Mutating a minibinder against a LuxR family regulator

The target is a LuxR family two-component system transcriptional regulator from Actinomycetes, possibly a single domain of it.

Target sequence: MRSLSPREREVLGLIAEGSSNTAIARQLVVTPGAVEKHTQHIFAKLGLSPDEDQHRRVLATLAYLRS

Starting binder sequence: SRREIERALEDLDRRILEFMRVAPLDDPIGDGLQVVASQAVRIKKGLPVDERADRAIRRFLDSLARYFAREPEVRRALRRLRRAYDDLIAAARA

Backbone model:
């Protein structure tokens, strides 16, 4: 959380609200690929394993809940 | 009260993590847990309980209870998760 850029915090907040990458891309007026890139950087900064993509979204949401 | 909500949020966080340690990882379980976690975020922000999400969460937890009926450790974690969720909703509606 503390190391996230303002843009990354914005994306994490939308993930925590349950938004899909497509919905996030539409809201932020960026490509879904850009959202995916932000999402992977967020997961890396939170120390989440790349092998469990769906559970990473849950773990990221819980990290947001704690902040 | 806000204090009860904060305690329930902490308990729910713990019980989600406990359930994830003992349950098999698959997309339907992850999707359902995401809805639970997002309801918690909503309540932390002071927003009203999302009633459609609440119904979906309860159906999800019921389906997990049936799916894991023969897995005692998973059933135990699921009961704690269900109670934590119920406590959060009760605190939010008070």
């Amino acid at each position: 959380m503390r190391s996230l850029s303002p843009r990354e915090r914005e994306v994490l907040g939308l993930i925590a609200e349950g938004s899909s990458n497509t919905a996030i891309a539409r809201q932020l007026v960026v490509t879904p690929g850009a959202v995916e890139k932000h999402t992977q950087h967020i997961f890396a900064k939170l120390g989440l394993s790349p092998d469990e993509d769906q559970h990473r979204r849950v773990l990221a949401t819980l990290a947001y809940l704690r902040s | 009260s806000r204090r009860e909500i904060e305690r329930a949020l902490e308990d729910l966080d713990r019980r989600i993590l406990e359930f994830m340690r003992v349950a098999p990882l698959d997309d339907p379980i992850g999707d359902g847990l995401q809805v639970v976690a997002s309801q918690a975020v909503r309540i932390k922000k002071g927003l009203p309980v999302d009633e459609r999400a609440d119904r979906a969460i309860r159906r999800f937890l019921d389906s997990l209870a049936r799916y894991f009926a023969r897995e005692p450790e998973v059933r135990r974690a699921l009961r704690r998760l269900r109670r934590a969720y119920d406590d959060l909703i009760a605190a939010a509606r008070a």

Every structure and binding outcome here comes from computation rather than measurement.

1. Statement: L25S, D31T and Q34D in the binder would together impair recognition of the target. True? Prediction: True, recognition would be impaired. In the starting binder, L25 rests against target H55, D31 hydrogen-bonds to target Q54, and Q34 hydrogen-bonds to the target's T61 and V58 backbone. The candidate has no reliable bound arrangement. Its shorter side chains may fail to reach these partners, though no single mutation can be blamed. The starting design remains the incumbent, the best so far.

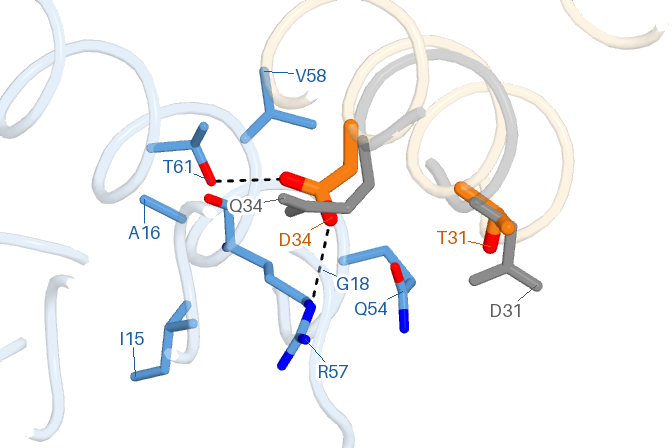
Binder mutations Q34D and D31T near target Q54, R57, V58 and T61, with old side chains gray, new ones orange and target residues blue. These views use one predicted model apiece and draw its polar contacts as dashes; the discussion ignores those that don't recur across predictions.

2. Should we expect L9Y, D26H and A37K to boost binding? Prediction: No, expect a large decline. Binder A37, on helix 2, sits against target T61, whereas L9 only grazes target L65 and D26 has no lasting contact. The candidate cannot be placed with confidence. A long, charged lysine where a methyl group fits is a plausible cause, and the incumbent stays.

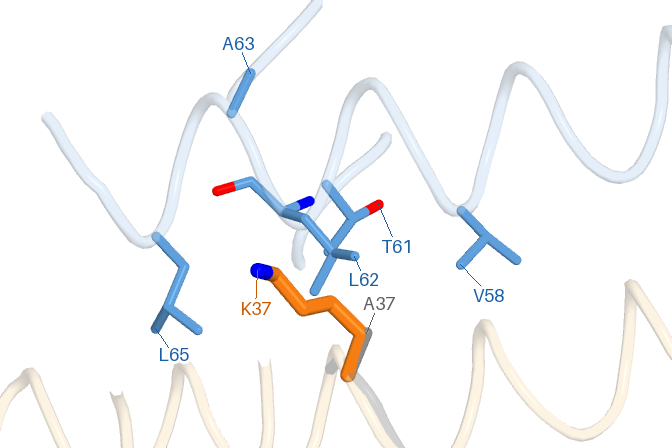
Binder mutation A37K, overlaid on the incumbent's pose, with target V58, T61, L62 and L65.

3. What's the binding verdict on G30N with A37F? Prediction: Unfavorable, with far weaker binding. Binder G30 lightly brushes target Q54 and V58, and A37 meets target T61; after mutation, no dependable complex emerges. Phenylalanine is uncharged, so the shared trouble with lysine may be bulk, although neither is tested alone. Both mutations are dropped.

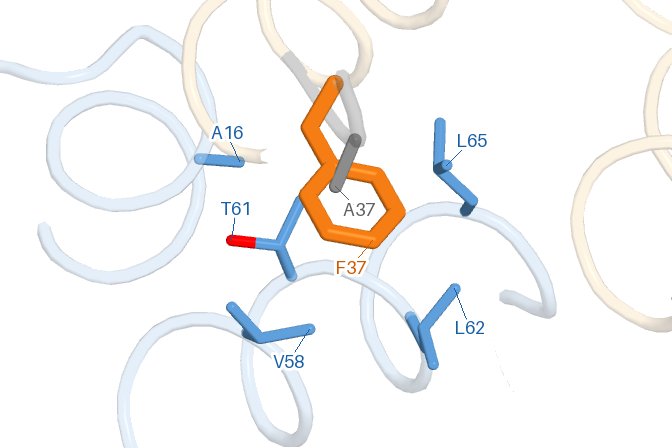
Binder mutation A37F with target A16, V58, T61, L62 and L65.

4. Statement: G30T with K44N would impair recognition. True? Prediction: Not true; recognition would improve. Binder T30 now leans on target Q54, which glycine hardly reached. Binder N44 keeps contact with target L65 but gives up lysine's hydrogen bonds to the target backbone at L65 and S67. Threonine may fill a small gap, though the credit belongs to the pair. This candidate becomes the incumbent.

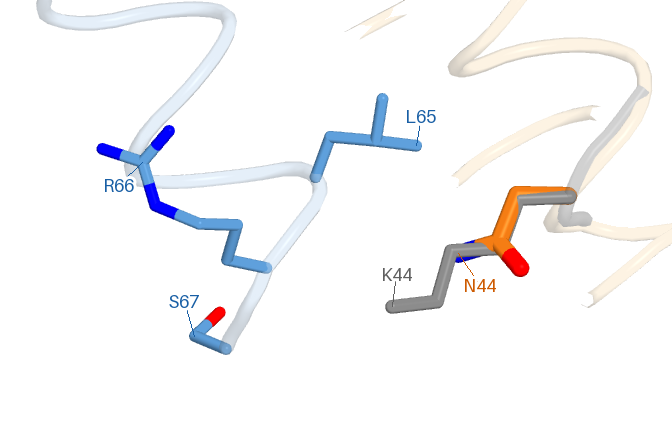
Binder mutation K44N beside target L65, R66 and S67.

5. Should we expect D27R and Q34T to boost binding? Prediction: No, expect a decline. Binder D27 lies near the similarly charged target E52, and R27 removes that pairing without finding a partner. Binder Q34 hydrogen-bonds to the target's T61 and its I15 and V58 backbone, while T34 only skims the surface. Binder S38 also loses its contacts with target E17 and G18. Threonine is probably too short to sustain this polar network, and the incumbent stands.

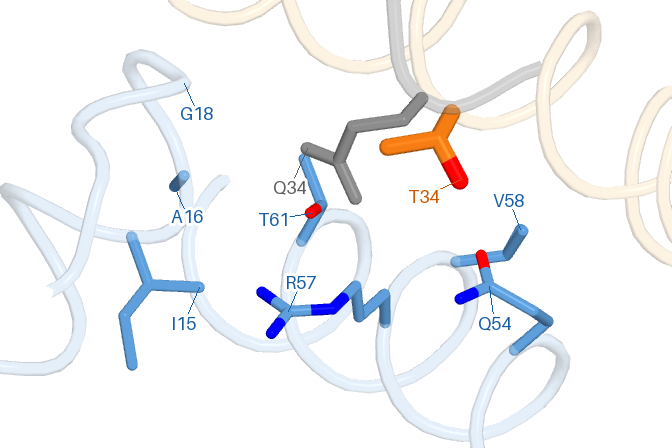
Binder mutation Q34T with target I15, G18, R57, V58 and T61.

6. What's the binding verdict on E10R? Prediction: Indifferent, with no real change. Position 10, on the binder's first helix, has no persistent target contact as either glutamate or arginine. That presumably explains why even a charge reversal matters so little. The incumbent keeps E10.

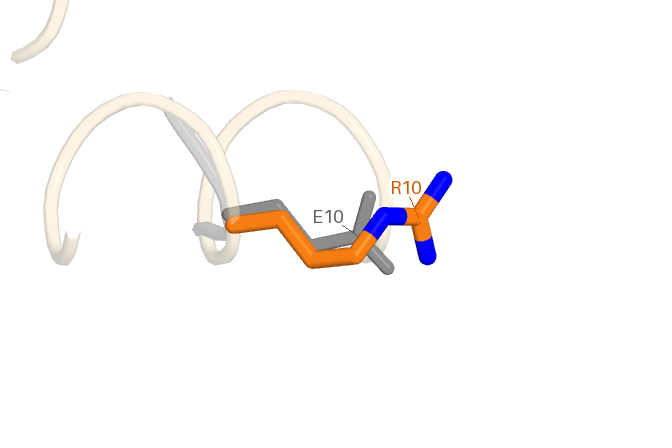
Binder mutation E10R, with no target residue close enough to be drawn.

7. Statement: L25Y, Q34N and A37M would impair recognition. True? Prediction: True, and severely. The incumbent sets L25 against target H55, hydrogen-bonds through Q34, and fits A37 against target T61. The candidate yields no trustworthy placement. Asparagine keeps glutamine's amide but shortens its reach, while methionine again enlarges binder position 37; either could disturb the fit, as could the tyrosine. None is kept.

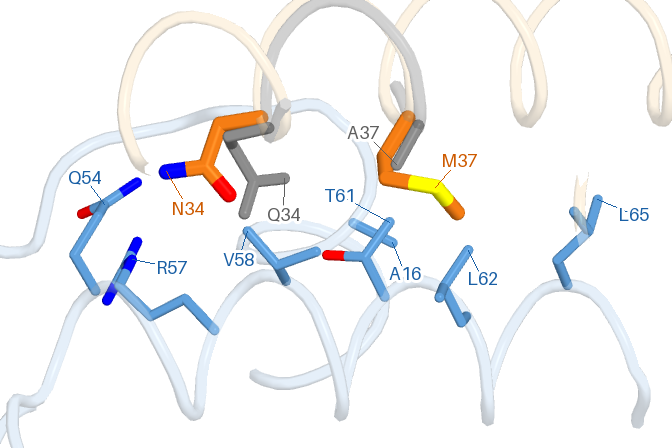
Binder mutations Q34N and A37M, overlaid on the incumbent's pose, with target R57, V58, T61 and L62.

8. Should we expect L17V, L33F and A40L to boost binding? Prediction: No, expect a steep decline. Binder L17 covers target L62, binder L33 meets target V58, and binder A40 just reaches target L65. All the replacements are hydrophobic, yet the candidate's position on the target becomes uncertain. Shape evidently may matter as much as oiliness here, since valine removes volume while phenylalanine and leucine add it. The incumbent is unchanged.

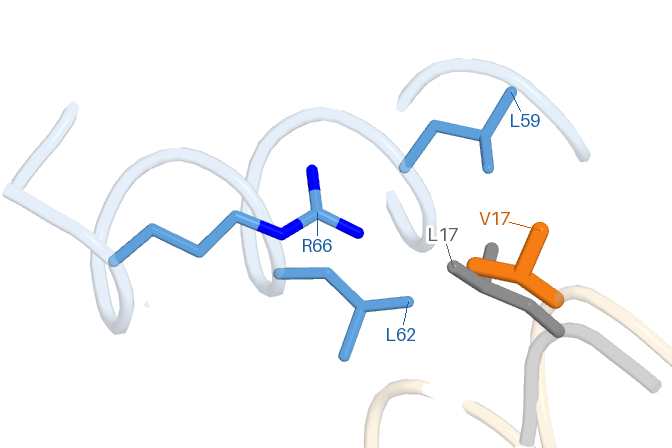
Binder mutation L17V with target L59, L62 and R66.

9. What's the binding verdict on D31Y, Q34Y and A37Y? Prediction: Unfavorable, with much weaker binding. These binder positions occupy successive turns of helix 2, where the original residues engage target Q54, T61 and nearby backbone. No convincing bound structure remains. A row of aromatic rings probably cannot fit where the helix approaches so closely, and the candidate is set aside.

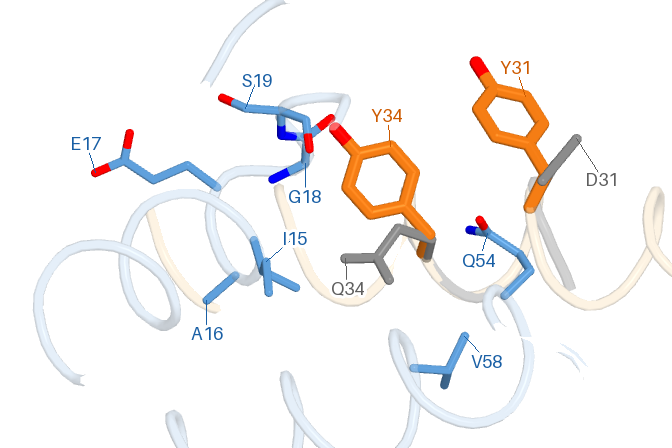
Binder mutations Q34Y and D31Y, overlaid on the incumbent's pose, with target I15, G18, Q54 and V58.

10. Statement: D27P with D31Q would impair recognition. True? Prediction: Not true; recognition stays steady. Binder P27 removes a negative charge near target E52 and settles against target Q54. Meanwhile, binder Q31 loses the hydrogen bond that aspartate makes to that same Q54. The gain and loss may cancel, and the incumbent stays.

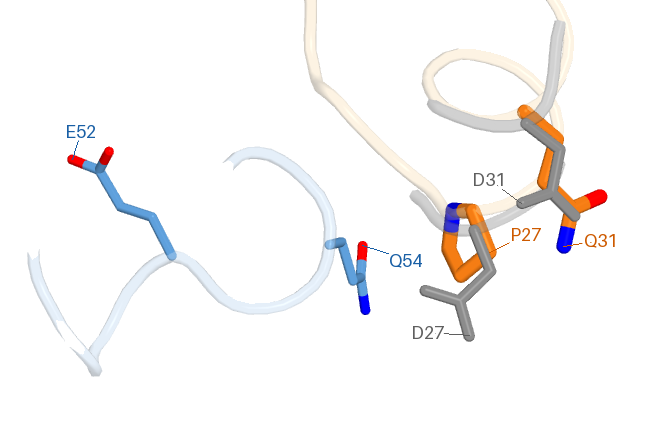
Binder mutations D27P and D31Q near target E52 and Q54.

11. Should we expect D13G, S38R and A40S to boost binding? Prediction: No, expect a large drop. Binder D13 forms a salt bridge with target R66, S38 hydrogen-bonds to the target backbone at A16 and G18, and binder A40 grazes target L65. The candidate finds no well-defined seat. Arginine may crowd serine's site, and glycine may loosen helix 1 as well as removing the bridge, but these effects cannot be separated. All are discarded.

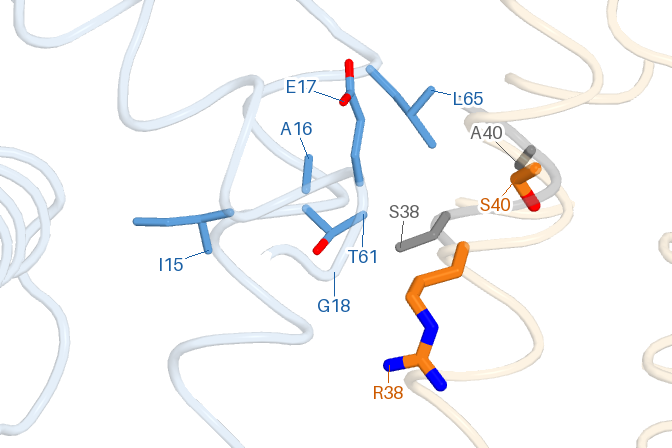
Binder mutations S38R and A40S with target A16, E17, G18 and L65.

12. What's the binding verdict on D13N? Prediction: Indifferent, with binding about the same. The binder gives up its salt bridge to target R66, but N13 lies against target L62 and hydrogen-bonds to its backbone. The charge thus appears dispensable when a similarly sized polar residue finds another partner. The incumbent retains D13.

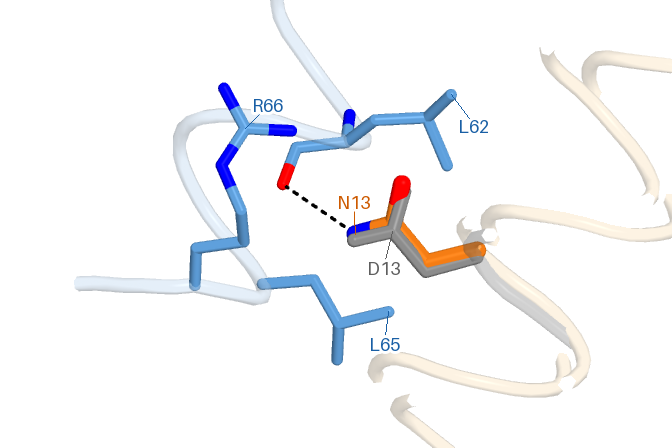
Binder mutation D13N with target L62, L65 and R66.

13. Statement: P28R would impair recognition. True? Prediction: Not true; recognition would improve. Neither proline nor arginine at this site, early in the binder's second helix, holds a steady target contact, so contacts do not explain the gain. A change in local backbone preference or longer-range electrostatics is possible. P28R enters the incumbent.

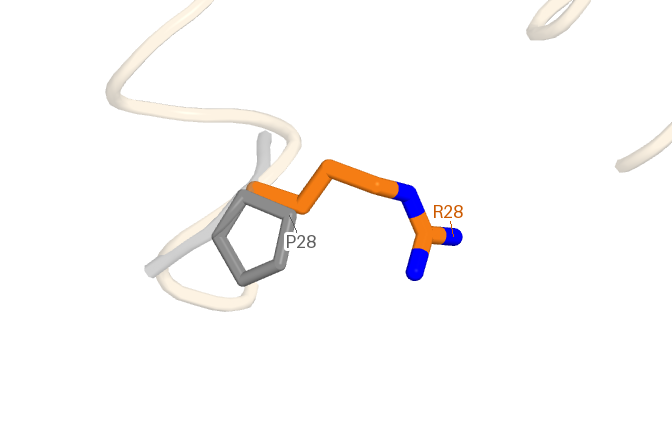
Binder mutation P28R, with no target residue near enough to appear.

14. Should we expect L33I, L61F and Y67K to boost binding? Prediction: Yes, a boost is likely. Binder I33 meets target V58 just as leucine does, and binder positions 61 and 67, on helix 3, have no regular target contact before or after. Binder M20 even loses its contact with target L59. The contacts offer no clear reason, though the binder's internal packing may have changed. All three mutations carry forward.

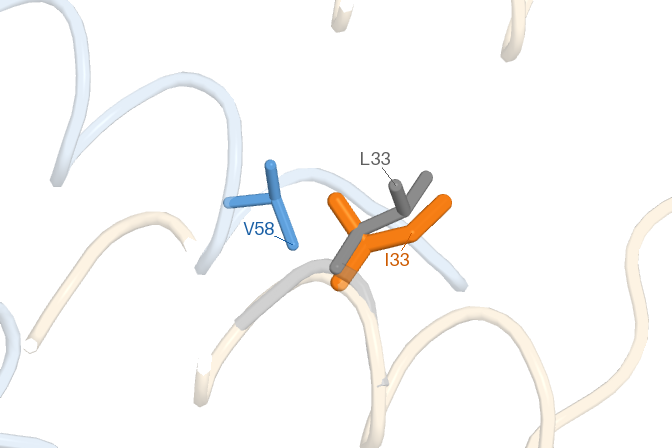
Binder mutation L33I beside target V58.

15. What's the binding verdict on D26N, D27P and D31Q? Prediction: Favorable, with stronger binding. In the current incumbent, none of these aspartates engages the target consistently. Binder N26 still does not, but P27 brushes target E52 and Q54, and binder Q31 hydrogen-bonds to that glutamine. Binder T30 gains contact with it too, while Q34 adds a hydrogen bond to it and touches target G18. Candidate 10 shares two of these mutations, so the difference may come from D26N or from the intervening changes, after which D31 has no hydrogen bond to lose. This candidate is the new incumbent.

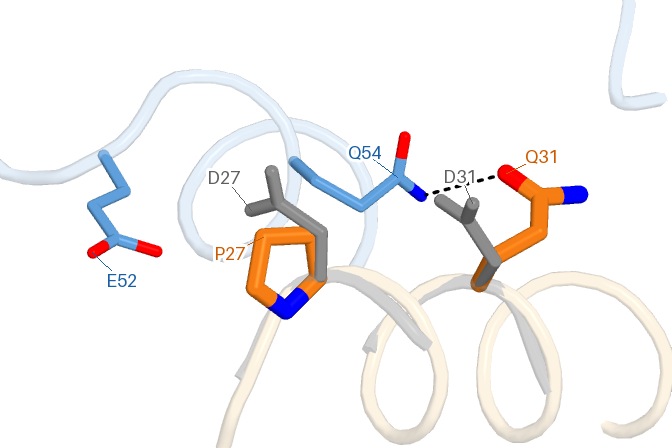
Binder mutations D27P and D31Q alongside target E52 and Q54.

16. Statement: L25Y with T30H would impair recognition. True? Prediction: True, recognition would suffer. In the binder's loop, Y25 presses against target E52 and H55, where leucine only grazes H55. Binder H30 keeps threonine's contacts with target Q54 and H55 and adds a hydrogen bond to the latter. Yet binder Q34 loses its hold on target G18 and Q54. The larger rings may gain local contacts by displacing a more valuable network. Neither is kept.

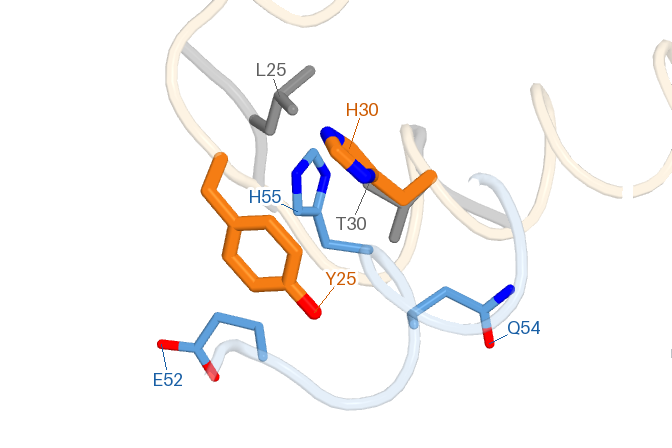
Binder mutations T30H and L25Y with target E52, Q54 and H55.

17. Should we expect N44E to boost binding? Prediction: No, expect a decline. Both asparagine and glutamate rest against target L65, so the contacts leave the loss unexplained. One possibility is that a negative charge is poorly accommodated beside this hydrophobic residue near the target's chain end. The incumbent keeps N44.

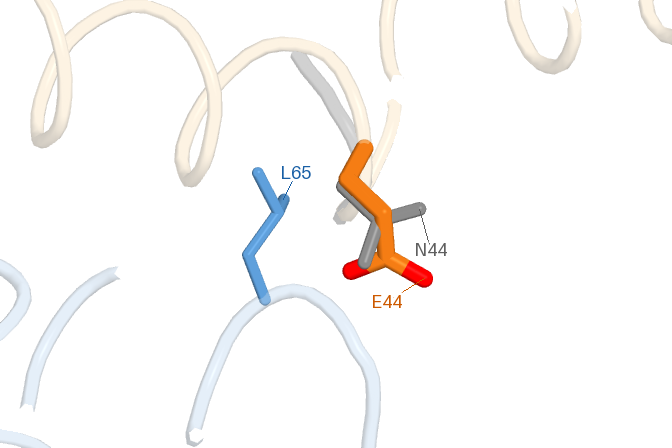
Binder mutation N44E beside target L65.

18. What's the binding verdict on Q31R? Prediction: Indifferent, with no real change. Binder Q31 hydrogen-bonds to target Q54, whereas R31 simply lies against it. Contact along arginine's long side chain may compensate for the lost bond. The incumbent remains in place.

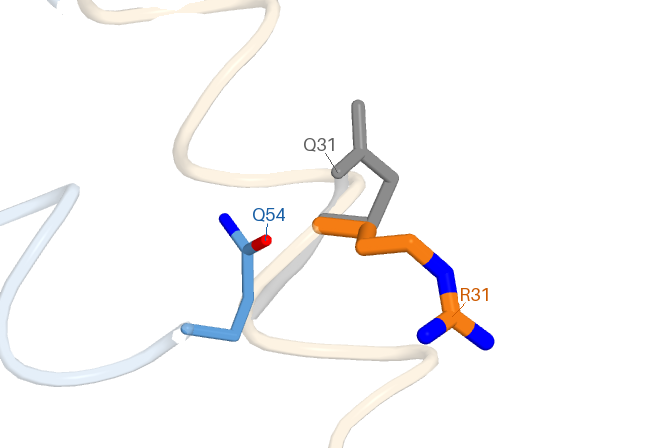
Binder mutation Q31R beside target Q54.

Which design comes out best? Candidate 15 does, with far stronger predicted binding than the start and a confidently modelled interface. It carries D26N, D27P, P28R, G30T, D31Q, L33I, K44N, L61F and Y67K.

Final binder sequence: SRREIERALEDLDRRILEFMRVAPLNPRITQGIQVVASQAVRINKGLPVDERADRAIRRFFDSLARKFAREPEVRRALRRLRRAYDDLIAAARA

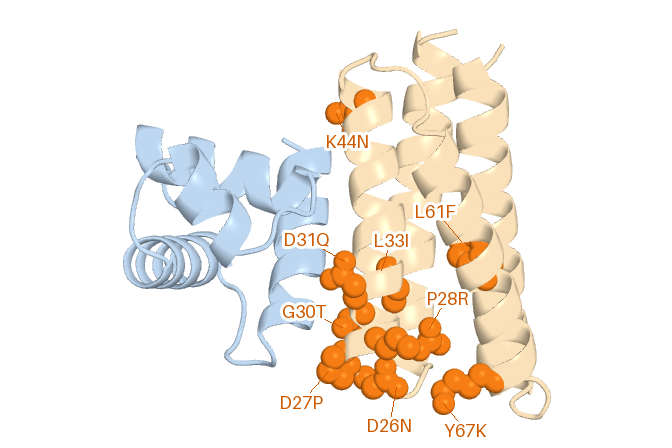
The whole final complex, with the target pale blue, the binder pale orange and side chains that differ from the start as orange spheres.

So what does this target want from a binder? The predictions favor a closely fitted hydrophobic face: binder I16 and L17 on target L62, binder M20 and I33 on target V58, and binder L9 and V41 on target L65. Along helix 2, they favor a small A37 against target T61, a full-length Q34 reaching the target's Q54, T61 and I15 backbone, and a compact, polar S38 bonding to the target backbone at A16 and G18.

Around this center, the favored binder places T30 and Q31 at target Q54 and a neutral N44 at target L65. Binder K45 and D13 form salt bridges with target E17 and R66, respectively. Asparagine is tolerated at binder position 13 and arginine at 31, and arginine is preferred to proline at 28 despite lacking a steady contact. The predictions argue against shortening binder Q34 or placing glutamate at 44. They also disfavor combinations that enlarge binder positions 37 or 38, resize several hydrophobic contacts at once, or add rings at 25 and 30 at the expense of the Q34 network.